The binder covered a patch of SCO5314, an uncharacterized protein from Streptomyces coelicolor, where a few strand residues lay among helices and loops. Much of this surface was nonpolar, with isoleucines, alanines, prolines and a tryptophan, but it also carried charged arginine, lysine and glutamate side chains.

Target sequence: MHHTLIVARMAPGAAPDIAKVFAESDSGELPHLVGVNRRSLFEFGDGVYLHLIESDEDPAPTIGRLTGHPEFRQVSERLEPYVSAYDPATWRGPKDAMARCFYRWERTPAG

The starting design, a 94-residue minibinder: SGVSRQETKDLLEDLIEALSAFNGGRFKELLKYIDEYANKAKNPDLKEALEEAYEWAEDFVKRSEKGKKFNFMDFIYFYMFLGFLYDEFVIKAQ

Here is the predicted structure of the unmutated complex.
């Protein structure tokens, strides 16, 4: 199980708008194409957006192939007014939005 | 392969740096190198990856030239993809 955790800023009151974007896209083929098993979106403190993706494999190579997929690109476009860099004043690049996993424990399923 | 591991490493490092700096002009310069390397690559996996990287980089250039605000999620996605390419074609190829 691969975990991707994106940390960003979300617009005030945007939680239901963001949830609608993913509810609509997740009802279609995109979770299957990317290999997403679970998506969880969290709001914390004063506008912190946390996006946890749980997948069987690293989604990165599949994302590379989806640049021309109109439904995938539309998700990014629909999120544009709601999601931005976590700290614009200190932002240095995309790595400032990628959380580092430094510990994992996982209960082994029976059988 | 037609494109060496060192050439791949240098290109990917330049792309990652340009992305981290939101440097659209540097992306525009790098499009020529991505296209050149994609054309001469003999490894089909590397060729396909470079073609995909070209499409992503070209989108950033087009938005930058139109004066449009950057799409944050697309930056994250491209960064994830470039990181995967670095691991696959530079780290694992050693």
């Amino acid at each position: 199980m691969h975990h991707t955790l994106i940390v960003a800023r979300m617009a005030p009151g945007a939680a239901p708008d963001i949830a609608k974007v993913f509810a609509e896209s997740d009802s279609g083929e995109l979770p299957h194409l990317v290999g997403v098993n679970r998506r969880s979106l969290f709001e914390f403190g004063d506008g912190v957006y946390l996006h946890l993706i749980e997948s069987d494999e690293d989604p990165a190579p599949t994302i590379g192939r989806l640049t021309g997929h109109p439904e995938f690109r539309q998700v990014s476009e629909r999120l544009e007014p709601y999601v931005s860099a976590y700290d614009p004043a200190t932002w240095r690049g995309p790595k400032d939005a990628m959380a580092r996993c430094f510990y994992r424990w996982e209960r082994t399923p029976a059988g | 392969s037609g494109v060496s591991r060192q050439e791949t490493k240098d290109l990917l490092e330049d792309l990652i740096e340009a992305l981290s700096a939101f440097n659209g002009g540097r992306f525009k310069e790098l499009l020529k190198y991505i296209d050149e390397y994609a054309n001469k690559a003999k490894n089909p996996d590397l060729k396909e990856a470079l073609e995909e990287a070209y499409e992503w980089a070209e989108d950033f250039v087009k938005r930058s030239e139109k004066g449009k605000k950057f799409n944050f999620m697309d930056f994250i996605y491209f960064y994830m993809f470039l990181g995967f390419l670095y691991d696959e074609f530079v780290i694992k190829a050693q």

Every structure and effect described here was predicted, and none was measured. The binder engaged the target mainly through its fourth helix, supported by its third. Each mutant was made from, and compared with, the best design up to that point, called the parent.

The first mutant had valine in place of Ile76, tryptophan in place of Tyr79 and tyrosine in place of Phe81, and was expected to fall behind the parent if tested. All three sat in the fourth helix. Valine, one carbon shorter, kept target Ile6 but lost Pro94 and Ala97, while the tryptophan lost target Met98. Binder Tyr81 kept the old contacts. Thinner nonpolar packing was a plausible cause, though no single substitution could be blamed.

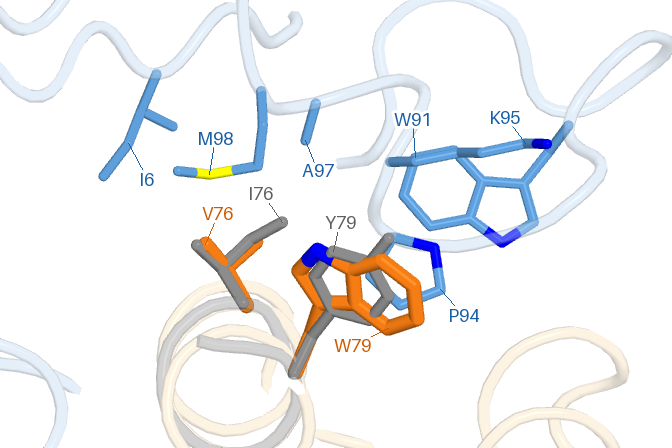
Valine in place of Ile76 and tryptophan in place of Tyr79 near target Ile6, Pro94 and Met98, with old side chains gray, new ones orange and target residues blue. Here and below, any dashes link polar atoms that lie close in one sampled model; the text follows the consensus of the predictions, so the two can differ.

When serine was introduced in place of Phe84, predicted binding declined. Both side chains lay against target Ala60 and Pro61 from the fourth helix, but a small polar serine probably covered them less well than an aromatic ring.

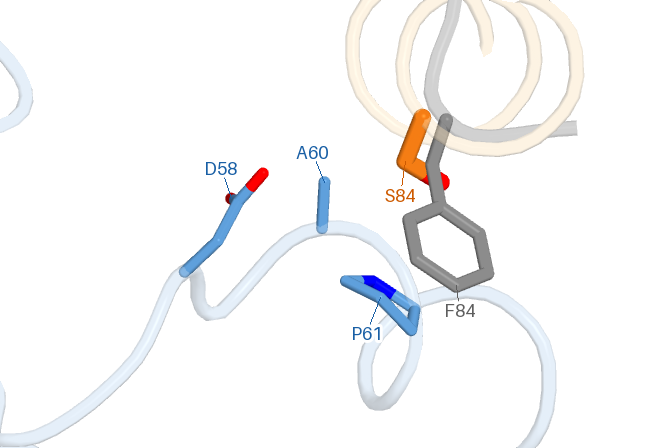
Serine in place of Phe84, beside target Ala60 and Pro61.

With aspartate in place of Glu52, leucine in place of Asp59 and serine in place of Phe84, the modelled grip neither tightened nor loosened. In the third helix, the shorter Asp52 kept target Arg65 but lost Gly64, and the leucine gave up a salt bridge to target Arg73. Since the serine alone had hurt, one or both of its companions apparently compensated.

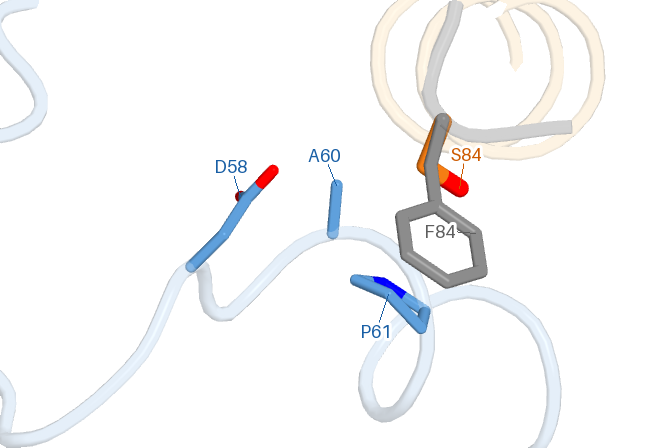
Serine in place of Phe84, with target Asp58, Ala60 and Pro61.

The binder bearing glutamine in place of Glu48 was predicted to perform like the parent. Either side chain only grazed target Arg65 from the third helix, so removing the charge probably disturbed little.

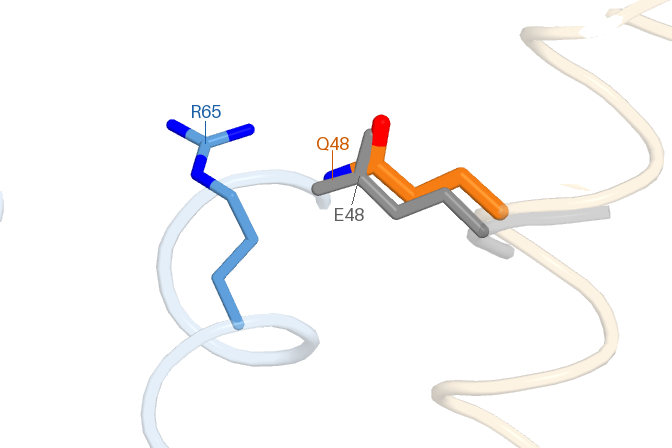
Glutamine in place of Glu48, near target Arg65.

For asparagine in place of Glu52, the prediction was impaired binding. Asparagine still met target Gly64 and Arg65, but was shorter and offered no negative charge beside the arginine. That may have mattered, as may a contact lost elsewhere, between binder Phe72 and target Trp91.

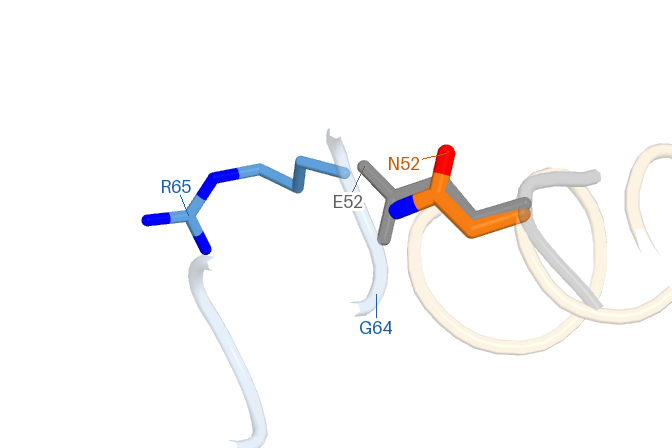
Asparagine in place of Glu52, beside target Gly64 and Arg65.

Glutamate in place of Phe22, tyrosine in place of Glu52 and valine in place of Ile76 together favored predicted binding, and this mutant replaced the starting design as parent. Binder Tyr52 lay against target Arg65, a pairing that can suit an aromatic ring and a flat, positively charged group. Yet Glu22, in a binder loop, largely gave up the phenylalanine's contact with target Trp91, and the valine again lost target Pro94 and Ala97. The contacts did not reveal which substitution helped.

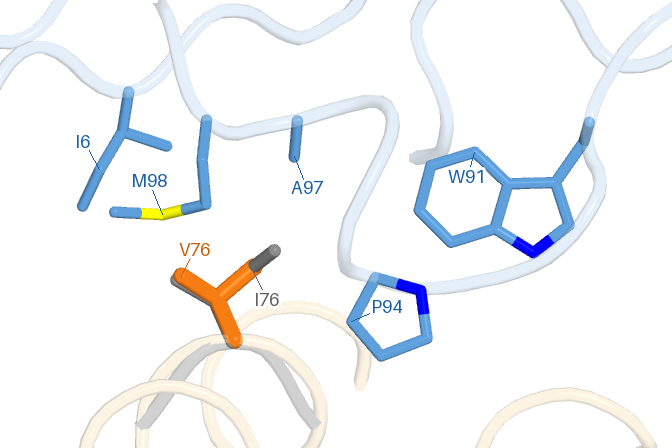
Valine in place of Ile76, among target Ile6, Pro94 and Ala97.

A mutant with tryptophan in place of Tyr52, tyrosine in place of Trp56 and lysine in place of Val76 was expected to come out far behind the parent. It could not be placed reliably on the target, so its contacts were unknown. In the parent, Trp56 of the third helix hydrogen-bonded to the backbone of target Gly64, and binder Val76 touched target Ile6. Disrupting that bond or burying a charge could have been costly, as could the added bulk at position 52.

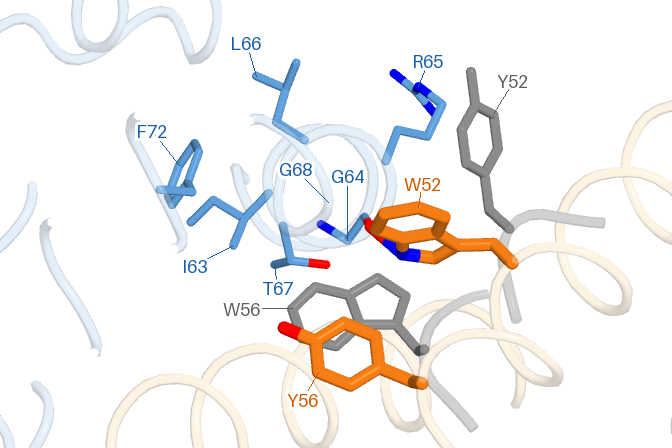
Tryptophan in place of Tyr52 and tyrosine in place of Trp56, with target Gly64, Arg65, Thr67 and Phe72.

When methionine was put in place of binder Phe72, computed binding held steady. This fourth-helix position kept target Val83, Ser84, Ala85 and Trp91 while losing Ala8 and Ala97. A flexible nonpolar chain seemed an adequate stand-in for the ring, but was not carried forward.

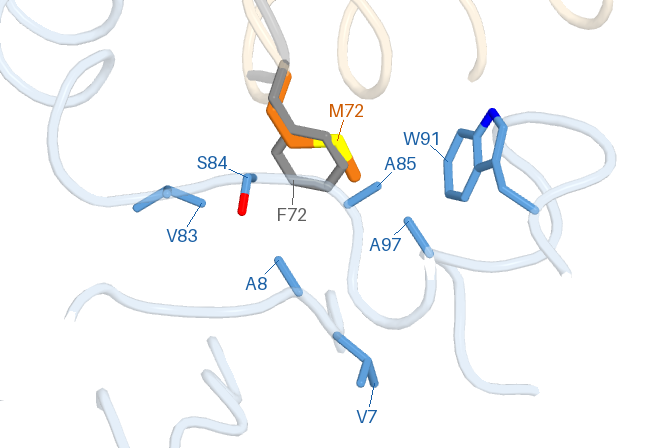
Methionine in place of binder Phe72, among target Ala8, Val83, Ala85 and Trp91.

With aspartate in place of Ser20, asparagine in place of Tyr52 and tryptophan in place of Tyr79, the predicted grip was about the same, and the parent stayed. In the first helix, where serine had only brushed the surface, aspartate met target Gly93 and formed a salt bridge with target Lys95. The asparagine reached target Gly64 as well as Arg65, and tryptophan kept the partners of binder Tyr79. The new bridge was either worth little or offset by the other changes.

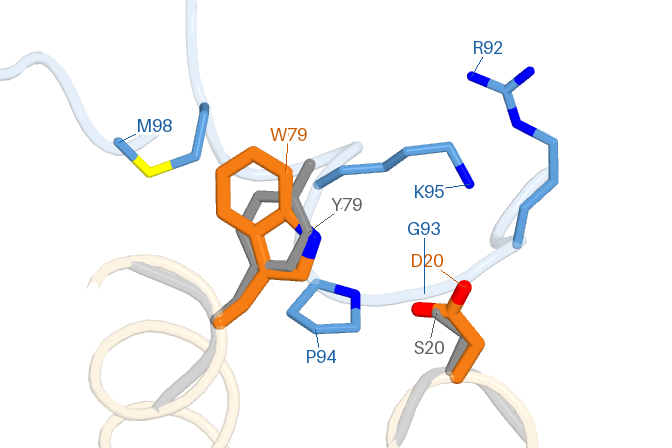
Tryptophan in place of Tyr79 and aspartate in place of Ser20, near target Gly93, Pro94, Lys95 and Met98.

The binder bearing tyrosine in place of Phe72 and phenylalanine in place of Val76 matched the parent in the predictions and was not kept. The tyrosine gained a hydrogen bond to target Trp91 but lost Ala8 and Val83, while the larger residue at 76 reached target Met98 in addition to Ile6. Gains and losses may have cancelled.

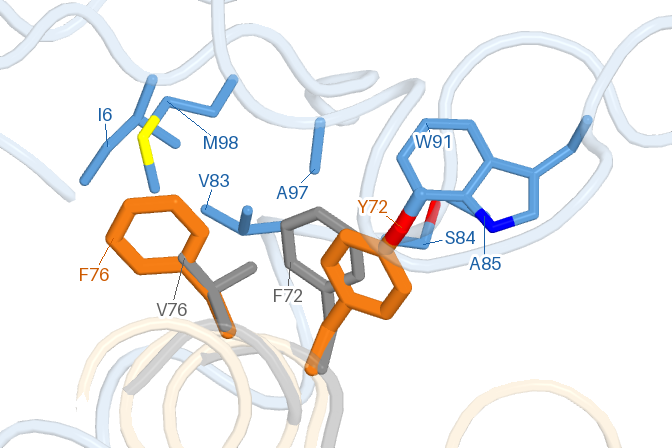
Tyrosine in place of binder Phe72 and phenylalanine in place of Val76, with target Ile6, Trp91 and Met98.

For methionine in place of Phe75 and isoleucine in place of Val76, the prediction was improved binding, and both passed into the new parent. Isoleucine, the starting residue, again reached target Pro94 and Ala97 as well as Ile6. Next to it in the fourth helix, methionine only skimmed target Trp91 and Pro94, where the ring had rested. Fuller packing at 76 was a reasonable explanation, although neither substitution was tried alone.

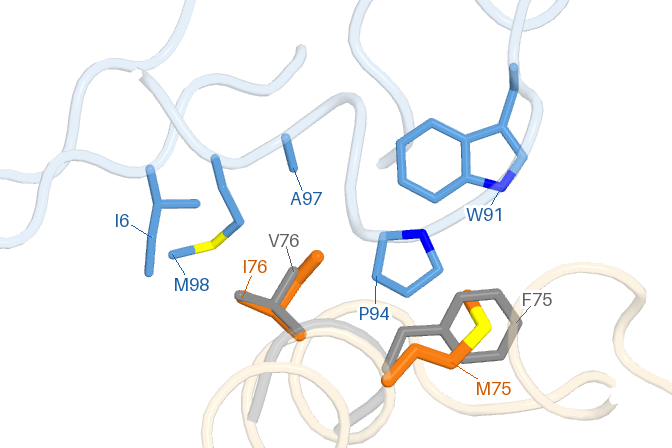
Isoleucine in place of Val76 and methionine in place of Phe75, near target Ile6, Trp91, Pro94 and Ala97.

Serine in place of Phe84 had a neutral influence on this parent's predicted binding and was not retained. Here the ring touched only target Pro61, as did the serine. In the starting design, where the same substitution hurt, the ring had also covered target Ala60, so perhaps there was now less to lose.

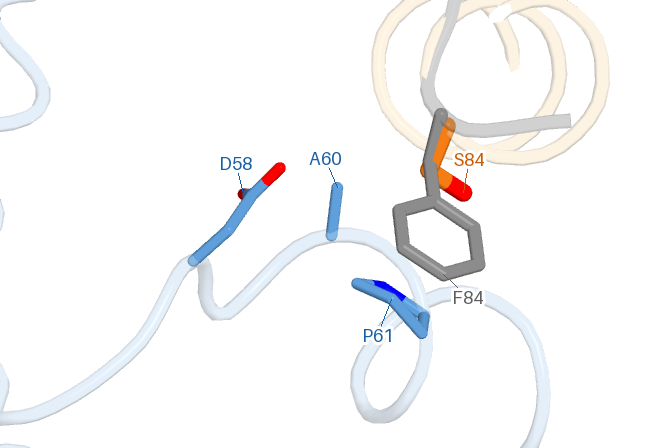
Serine in place of Phe84, near target Ala60 and Pro61.

Phenylalanine in place of Trp56, combined with serine in place of Phe84, was expected to leave the binder slightly behind the parent. The smaller ring kept target Thr67 and gained Arg73, but lost target Phe72 and Gly64, including the backbone hydrogen bond. The serine touched target Ala60 and Pro61. Because it had been neutral alone in this parent, suspicion fell on position 56.

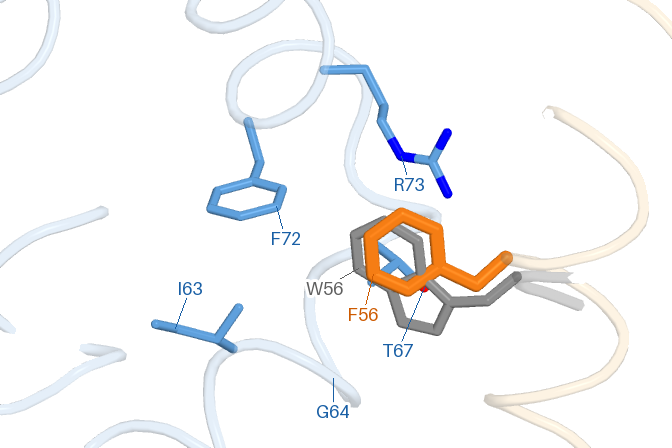
Phenylalanine in place of Trp56, with target Gly64, Thr67, Phe72 and Arg73.

With leucine in place of Asp59, the modelled grip tightened, and this mutant became the parent. The salt bridge to target Arg73 disappeared and leucine made only glancing contact with target Thr67 and Arg73, so the contacts did not explain the gain. Possibly the aspartate had paid more for shedding water than its bridge returned. A benefit from leucine would also fit the earlier mutant in which it accompanied Ser84 without a net loss.

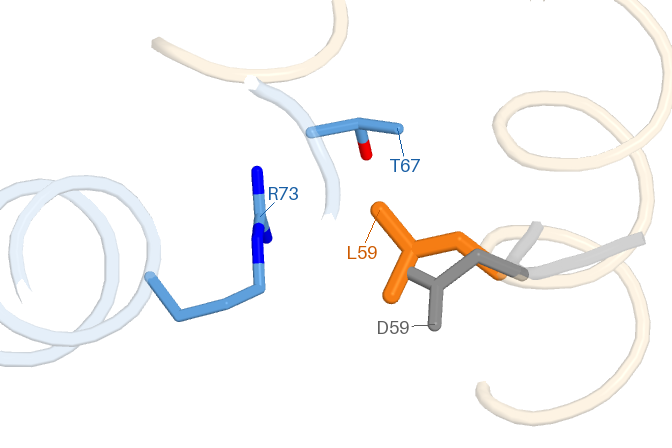
Leucine in place of Asp59, near target Thr67 and Arg73.

The binder bearing phenylalanine in place of Trp56, now on its own, was predicted to underperform the parent. The ring still lay against target Gly64 and Thr67 but no longer reached target Phe72. Lacking tryptophan's ring NH, it could not donate the backbone hydrogen bond either, suggesting that this site rewarded size, the donor, or both.

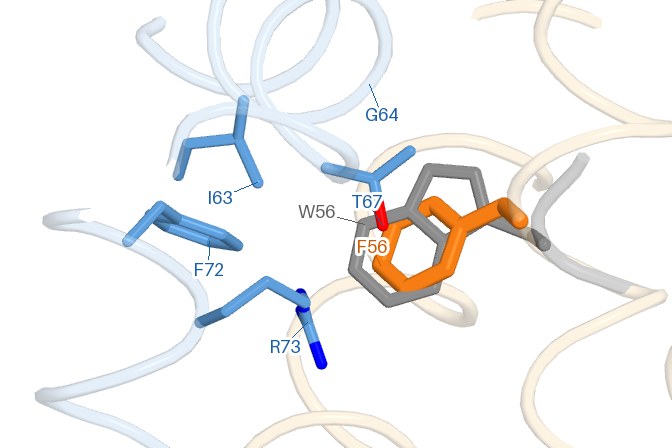
Phenylalanine in place of Trp56, beside target Gly64, Thr67 and Phe72.

The best design overall carried glutamate in place of Phe22, tyrosine in place of Glu52, leucine in place of Asp59 and methionine in place of Phe75. It was predicted to bind far better than the start, with a confidently modelled interface.

Final sequence: SGVSRQETKDLLEDLIEALSAENGGRFKELLKYIDEYANKAKNPDLKEALEYAYEWAELFVKRSEKGKKFNFMDMIYFYMFLGFLYDEFVIKAQ

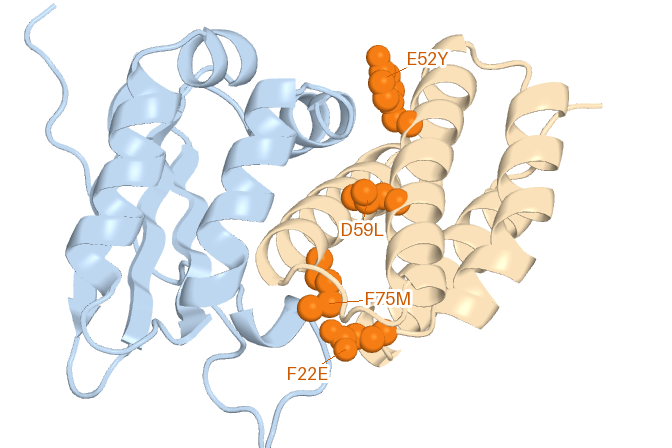
The whole final complex, with the target pale blue, the binder pale orange and side chains that differ from the start as orange spheres.

On this target, the predictions favored a largely nonpolar fourth helix. Binder Phe72 lay against the target's loops, where methionine also served, and binder Ile76 spanned target Ile6, Pro94 and Ala97. The binder's Tyr77, Tyr79, Met80 and Phe81 completed that face, while its Arg63, Asn71 and Asp74 made polar links to target Glu80, Ser76 and Arg73, though none of these was varied alone. In the third helix, the clearest preferences were tryptophan over phenylalanine at 56 and leucine over aspartate at 59. Binder Glu22, Tyr52, Met75 and Ile76 were favored only in combinations.

The predictions argued against exchanging binder Glu52 for asparagine, and against serine at 84 where the ring covered both target Ala60 and Pro61. Less certainly, they warned against a charge at 76. Salt bridges were a poor guide, since a mutant that gained one stayed level and a mutant that gave one up at 59 came out ahead.